Refining an antibody against a putative Pseudomonadota lipoprotein

The target is a putative lipoprotein from Pseudomonadota: MRFTSIVAVCTSLILSGCGAWQAVSDTTVNATKAVFYKQVKVLNVDFKARDSLNPDEKQKPLSVVVRVYQLKDRKAFDTATYNDLLKNDKTVLAQDLLDSHGLVLNPGGAASLSQSMQADTQYVAVAVFFRDATIDANWRRVVAKKSLSADDPLKFELFDNELIAATDVPQERPNK

The starting antibody Fv, with its heavy chain (HC) and light chain (LC) each numbered sequentially, is: VH: EVQLQESGPSLVKPSQTLSLTCSVTGVSVSDFRWNWIRKFPGNKFEYMGYIDPLDDIYYNPSLKSRISFTRDTSKNQFYLKLNSVTTEDTATYYCAISSLRIWGAGTTVTVSS VL: DVVMTQSPVSLPVSLGDQASISCRSSQSLLDSDGENLLHWFLQKPGQSPKLLIYKASNRYSGVPDRFSGSGSGTDFTFKISRVEAEDLGVYFCFQSLHSPRTFGGGTKLEIK

The predicted pose of the binder on its target:
Amino acid sequence: MRFTSIVAVCTSLILSGCGAWQAVSDTTVNATKAVFYKQVKVLNVDFKARDSLNPDEKQKPLSVVVRVYQLKDRKAFDTATYNDLLKNDKTVLAQDLLDSHGLVLNPGGAASLSQSMQADTQYVAVAVFFRDATIDANWRRVVAKKSLSADDPLKFELFDNELIAATDVPQERPNK
Amino acid sequence: EVQLQESGPSLVKPSQTLSLTCSVTGVSVSDFRWNWIRKFPGNKFEYMGYIDPLDDIYYNPSLKSRISFTRDTSKNQFYLKLNSVTTEDTATYYCAISSLRIWGAGTTVTVSS
Amino acid sequence: DVVMTQSPVSLPVSLGDQASISCRSSQSLLDSDGENLLHWFLQKPGQSPKLLIYKASNRYSGVPDRFSGSGSGTDFTFKISRVEAEDLGVYFCFQSLHSPRTFGGGTKLEIK
Repeated sequence: MRFTSIVAVCTSLILSGCGAWQAVSDTTVNATKAVFYKQVKVLNVDFKARDSLNPDEKQKPLSVVVRVYQLKDRKAFDTATYNDLLKNDKTVLAQDLLDSHGLVLNPGGAASLSQSMQADTQYVAVAVFFRDATIDANWRRVVAKKSLSADDPLKFELFDNELIAATDVPQERPNK
Repeated sequence: EVQLQESGPSLVKPSQTLSLTCSVTGVSVSDFRWNWIRKFPGNKFEYMGYIDPLDDIYYNPSLKSRISFTRDTSKNQFYLKLNSVTTEDTATYYCAISSLRIWGAGTTVTVSS
Repeated sequence: DVVMTQSPVSLPVSLGDQASISCRSSQSLLDSDGENLLHWFLQKPGQSPKLLIYKASNRYSGVPDRFSGSGSGTDFTFKISRVEAEDLGVYFCFQSLHSPRTFGGGTKLEIK
């Protein structure tokens, strides 16, 4: 009886304390995130190409296909090969793929994408299918949704065989 | 046709600053990544770094405290500056476009008193 | 720094011979896309370097098909099926995966 009474009192205090602490901590963390980070409801992506875009062996610039994906996880995209994404992106990305849009970008041109942000999107991925992937071709980039701005579009510049983020977001490309 | 040409002093004294110019024809310097590479006596190459159209710059860590890159779009040129040179900086210096697919002819710089 | 070791240092040949050059890296050159970021250049006497092979096995534009590259990870090979006089010079491997990017010590292809 003595241990049961102590356990009942300790259990009541522990449950009361644990529940209150957990609820306050989770609510406070979530409220802080909501205050500091505006919700991104629309995916806005801007592309600007230099005249040097996607050159052939004679340095003649060519147009290029760009695809923008909304993903719930980035692993399938990161492990996919260039040909996997070019030829079979929907199958390769499978359950990670929430939305997909393609566009053609001309040398010296610009293009914009404005799409509803999918509810489960965690990552926005961009792939550029350059004709010739030489030594430093940076043909893809992943950006976490949490890094996006609700006020400013996600901006990329393209030159030669390079896809470069023009906004201050983490880079995932090989050593520059 | 893309052509690159390095220019600058052939002789520099120790402790001075080496300044080199790469003059570009056939394309705009603002549209490509531009590299500097040097070749020491004995066929040893060193990749020095690059500057790109967004002013993103990479320096080889071995040179980072002494080296800087700039460009001038109006002259269609880009530049290397290497401070506090020693005899160990004696080399042939090359500029190259993007993936190193086209190189300049090279300019030989000797560091000597 | 990633060390690129070429062998042999000097390769004497007769015209028409097959030539083979080895490049070994101290770290894997296989990137996350499954590409080997290992490239081959030739510097002929009195000339600037020229790109021959990129990403281990792809011939650059205008490069004759007698030149080939193979290998993966840390071990790479460059071959000339039939050496011509215009092929003489110093061959370099170059890696672009790891910072700093580094060159091999070179292999001089010369007449016996």

Every structure here is a model, and every verdict on binding is computed from it rather than measured.

The first variant, HC S30D/Y50F with LC S99R, is predicted to bind more weakly than the starting design, our initial template. Of the original residues, only HC Ser30 makes a steady contact, a hydrogen bond from its backbone to target Arg50. The variant cannot be placed reliably on the target, so the cause is unclear.

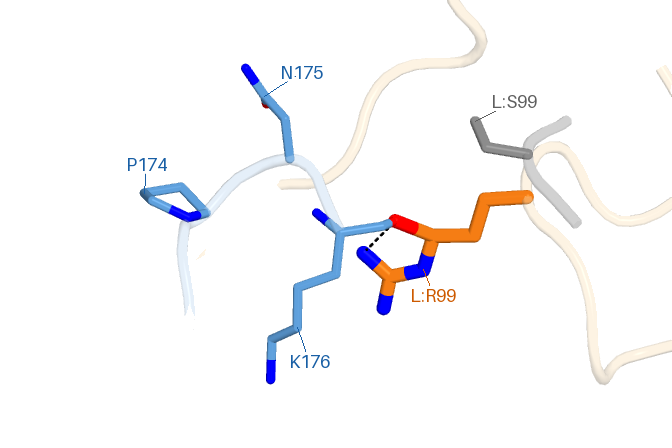
LC S99R near target Pro174, Asn175 and Lys176, with the old side chain in gray, the new one in orange and the target's residues in blue. Only one of the repeated predictions is pictured each time, with dashes for its possible hydrogen bonds; the text follows the consensus of the predictions, so the two can differ.

HC D31H/P53Y/R101N gives a large predicted loss. In the template, HC Asp31 and Pro53 rest against target Arg50, Pro53 also meets target Phe159, and HC Arg101 forms a salt bridge with target Asp160. Tyrosine may crowd the proline's site and asparagine cannot replace the charge, but the variant's position is too uncertain to check either idea.

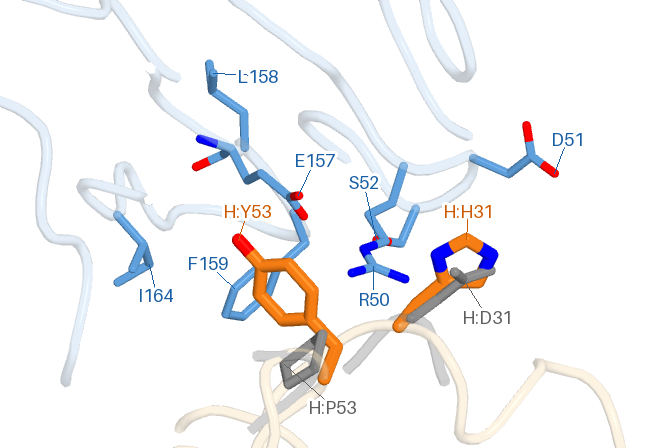
HC P53Y and D31H near target Arg50, Ser52 and Phe159, overlaid on the template's pose.

On its own, HC D31E is expected to make a weaker binder. The aspartate in CDR-H1 lies against target Arg50, close to the like-charged Asp51, and its backbone hydrogen-bonds to target Ser52. Glutamate keeps the charge, so its extra length may be the difficulty, though no dependable binding mode emerges.

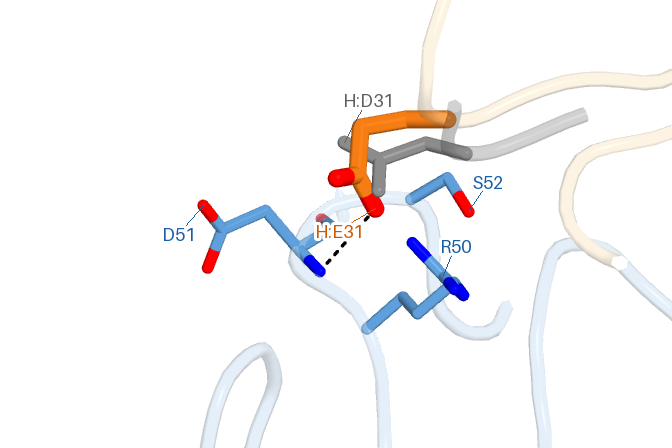
HC D31E beside target Arg50, Asp51 and Ser52.

HC Y58R/R101Y with LC S96Q is predicted to destabilize the complex severely. HC Tyr58 normally leans on target Lys176, which an arginine could repel, and tyrosine at HC 101 gives up the salt bridge to target Asp160. LC Ser96 only grazes the target. With the new arrangement unresolved, these remain suspicions.

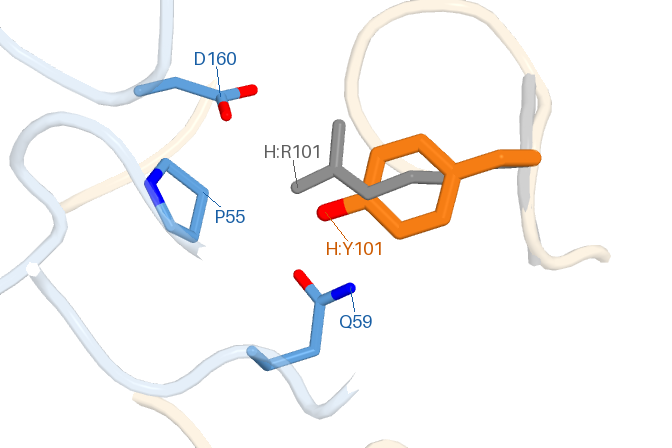
HC R101Y near target Pro55, Gln59 and Asp160, superimposed on the template's pose.

HC L100F, in CDR-H3, comes out as a predicted loss. The leucine has no consistent target contact here and the variant's placement is uncertain, so the contacts offer no explanation.

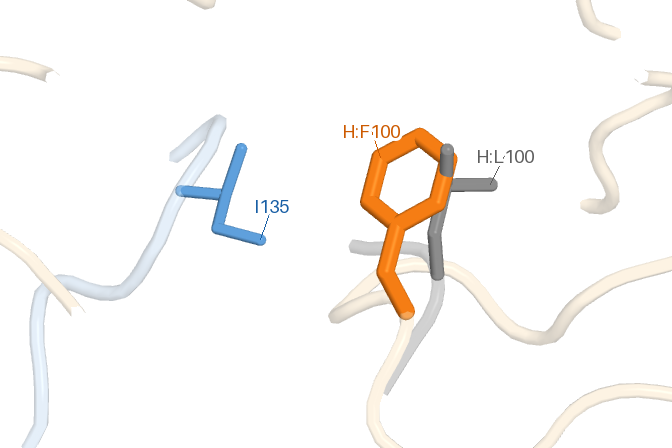
HC L100F near target Ile135.

HC S30E/F32H/R33N is predicted to bind far more weakly. It alters a stretch of CDR-H1 where Phe32 sits against target Ser52 and Asp160, and Arg33 pairs with target Glu162. Losing that charge pair is a plausible cause, but the model does not settle on a complex and the substitutions cannot be separated.

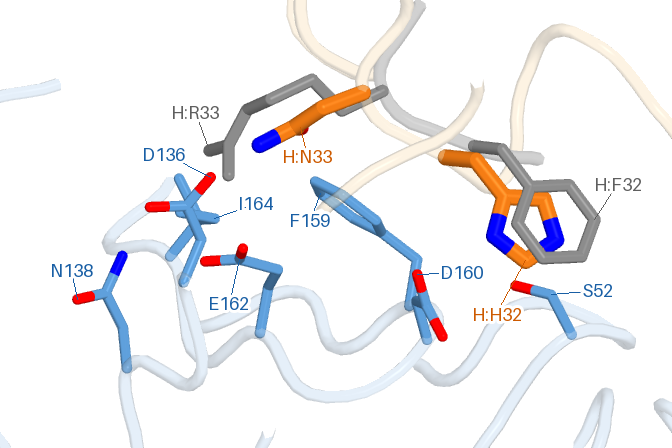
HC R33N and F32H near target Ser52, Asp160 and Glu162, shown on the template's pose.

HC Y50E is predicted to stabilize the complex. The tyrosine in CDR-H2 had no lasting contact, whereas glutamate forms a salt bridge with target Arg173. That arginine also lies near HC Arg33, so the acid probably offsets a crowding of positive charge as well. This variant becomes the template.

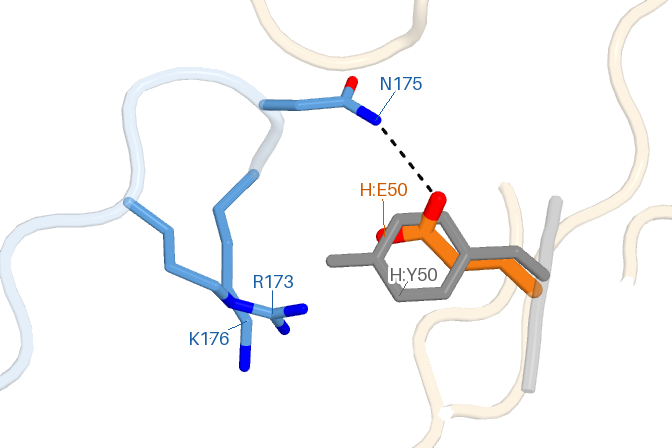
HC Y50E with target Arg173, Asn175 and Lys176.

Combining HC L100F with LC S32K/D33A yields a predicted gain. The phenylalanine nestles against target Ile135, which leucine only brushed, and LC Ser96 picks up a hydrogen bond to target Asp136. Other changes look unhelpful: LC Ala33 gives up a salt bridge to target Arg140, LC Lys32 approaches the like-charged target Arg74, and LC Tyr54 loses a hydrogen bond to the backbone of target Ala133. The contacts explain the result only partly, and all three substitutions carry forward.

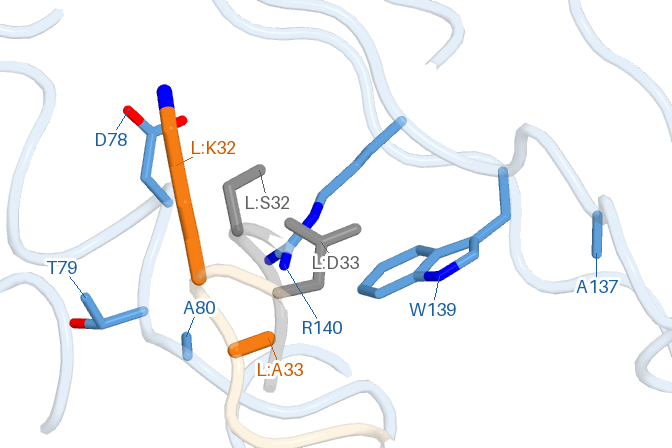
LC D33A and S32K near target Asp78, Thr79, Ala80 and Arg140.

HC S30K/F100L with LC Y54L is predicted to bind more tightly. At framework position LC 54, leucine keeps the tyrosine's contact with target Ala133 and adds Ile135, a natural partner for an aliphatic side chain. The restored HC Leu100 now sits against that isoleucine too, while HC Lys30 retains the backbone bond to target Arg50. Elsewhere, HC Pro53 and LC Ser99 gain contacts, and LC Leu51 and Ser96 lose some. Better nonpolar packing may contribute, though no substitution is isolated. This is the new template.

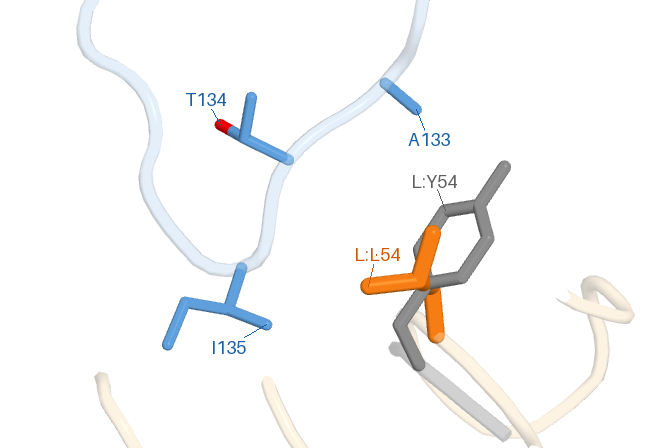
LC Y54L beside target Ala133, Thr134 and Ile135.

HC D31E/D56E with LC H98Y is expected to be a weaker binder. HC Glu31 adds hydrogen bonds to target Asp51 and Ser52, but HC Glu56 drops the salt bridge that aspartate made with target Lys176. HC Tyr58 comes away from target Asn175, as does LC 98, which was only just in reach. The loosened hold on the target's C-terminal tail may outweigh the new bonds.

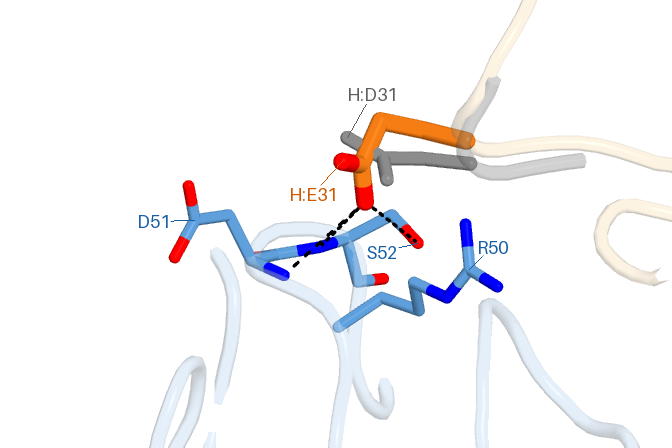
HC D31E next to target Arg50, Asp51 and Ser52.

A large predicted loss follows HC L100Q/R101K with LC R101Y. HC Lys101 preserves the salt bridge to target Asp160 and adds a hydrogen bond to Asn161. However, polar HC Gln100 scarcely reaches target Ile135, and LC Tyr101 forfeits the arginine's salt bridge to target Asp136. HC Asp56 also releases target Lys176. The damage may well be shared among these changes.

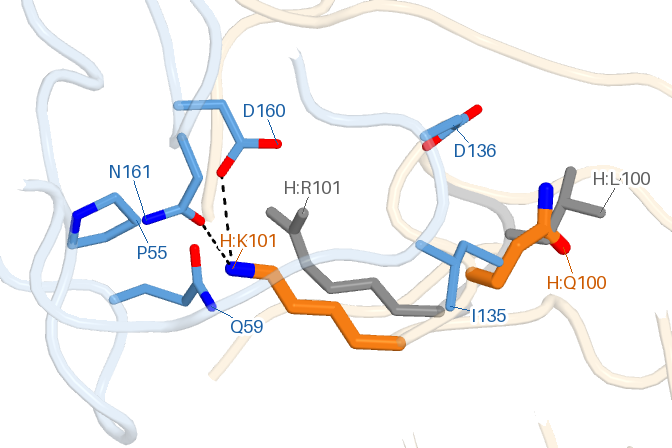
HC R101K and L100Q near target Ile135, Asp160 and Asn161.

Tested alone on the current template, HC D31E is predicted to bind more weakly. Glutamate gains a hydrogen bond to the backbone of target Asp51 and stays near its negative charge. Farther away, HC Asp56 and Tyr58 lose target Lys176 and Asn175. Those contacts therefore vanish even without D56E, which suggests that the longer side chain shifts how the antibody sits.

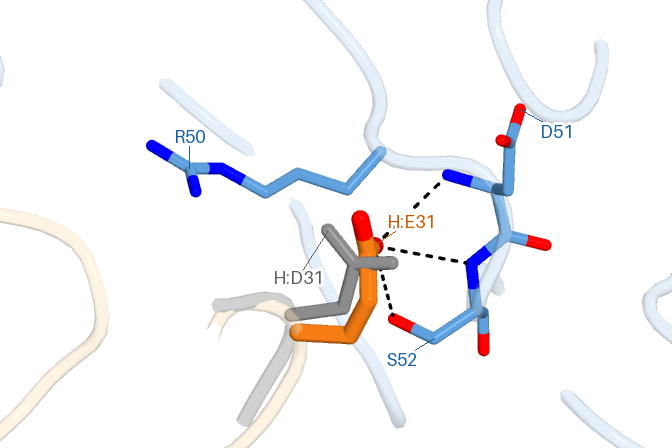
HC D31E with target Arg50, Asp51 and Ser52.

HC L100F on this template leaves predicted binding about the same. Both side chains lie against target Ile135. Added contacts, including LC Leu51 with that isoleucine and LC Leu54 with target Thr134, seem to balance the loss of the salt bridge from HC Asp56 to target Lys176. The template keeps leucine.

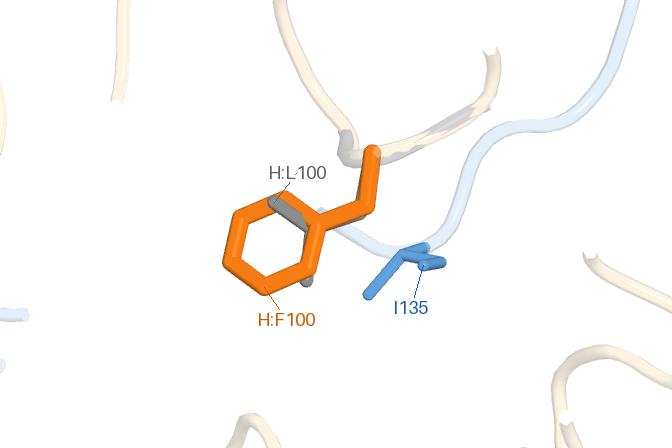
HC L100F beside target Ile135.

HC F32M/Y58S with LC S99L is predicted to destabilize the complex. HC Met32 keeps the phenylalanine's partners, target Ser52 and Asp160. HC Ser58 trades packing on target Asn175 for a hydrogen bond to its backbone, and LC Leu99 meets target Pro174 instead of Asn175. HC Asp31 gains a salt bridge to target Arg50 as HC Pro53 slips off it. Giving up the aromatic rings may cost snugness, but the contacts point to no clear culprit.

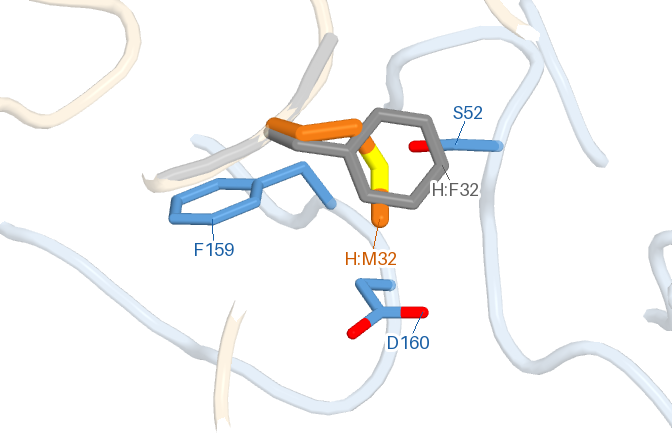
HC F32M near target Ser52, Phe159 and Asp160.

HC R33W is expected to be a much weaker binder. Arginine both lies along target Glu162 and pairs with its charge, which bulky, neutral tryptophan cannot do. The variant has no trustworthy modelled position, but this single substitution suggests that the arginine is worth keeping despite the nearby target Arg173.

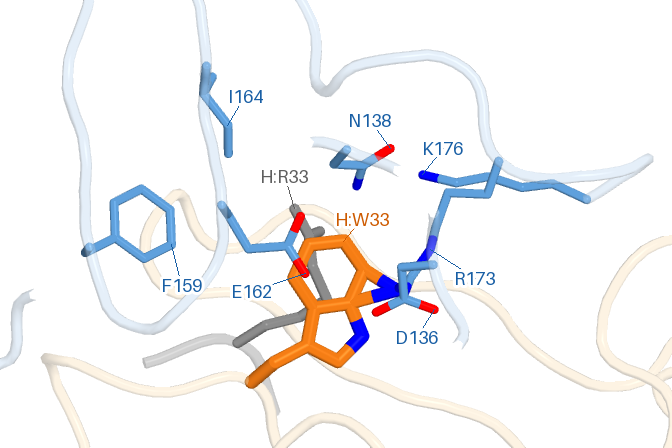
HC R33W among target Phe159, Glu162, Ile164 and Arg173.

The best design overall carries HC S30K/Y50E and LC S32K/D33A/Y54L. It has a confidently modelled interface and is predicted to bind far more tightly than the start: VH: EVQLQESGPSLVKPSQTLSLTCSVTGVSVKDFRWNWIRKFPGNKFEYMGEIDPLDDIYYNPSLKSRISFTRDTSKNQFYLKLNSVTTEDTATYYCAISSLRIWGAGTTVTVSS VL: DVVMTQSPVSLPVSLGDQASISCRSSQSLLDKAGENLLHWFLQKPGQSPKLLILKASNRYSGVPDRFSGSGSGTDFTFKISRVEAEDLGVYFCFQSLHSPRTFGGGTKLEIK

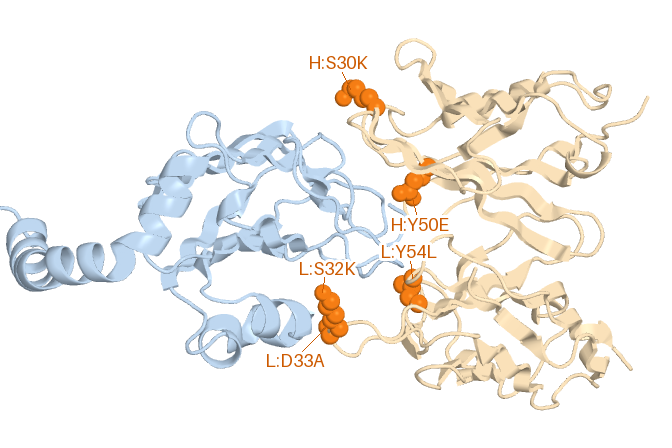
The final complex, with the target in pale blue, the antibody in pale orange and the side chains that differ from the start as orange spheres.

For this target, the predictions favor well-matched charges. The clearest evidence is for arginine at HC 33 facing target Glu162, glutamate at HC 50 facing target Arg173, and the shorter acid, aspartate, at HC 31. They also favor keeping HC Arg101 on target Asp160, LC Arg101 on target Asp136 and HC Asp56 on target Lys176, although these were only replaced in combinations.

The favored nonpolar contacts center on target Ile135, with leucine at LC 54 and leucine at HC 100, where phenylalanine does as well on the final template but offers no consistent benefit. HC Phe32, Pro53 and Tyr58 supply further packing in the best design. HC Lys30 and LC Lys32 and Ala33 belong to predicted gains, but their individual value is unknown.

The predictions argue against lengthening HC Asp31 and against replacing HC Arg33 with a neutral residue. More tentatively, they discourage acids at HC 30, a polar side chain at HC 100, and changes to either Arg101. An extra hydrogen bond is no guarantee of a predicted gain, especially when contacts elsewhere are lost with it.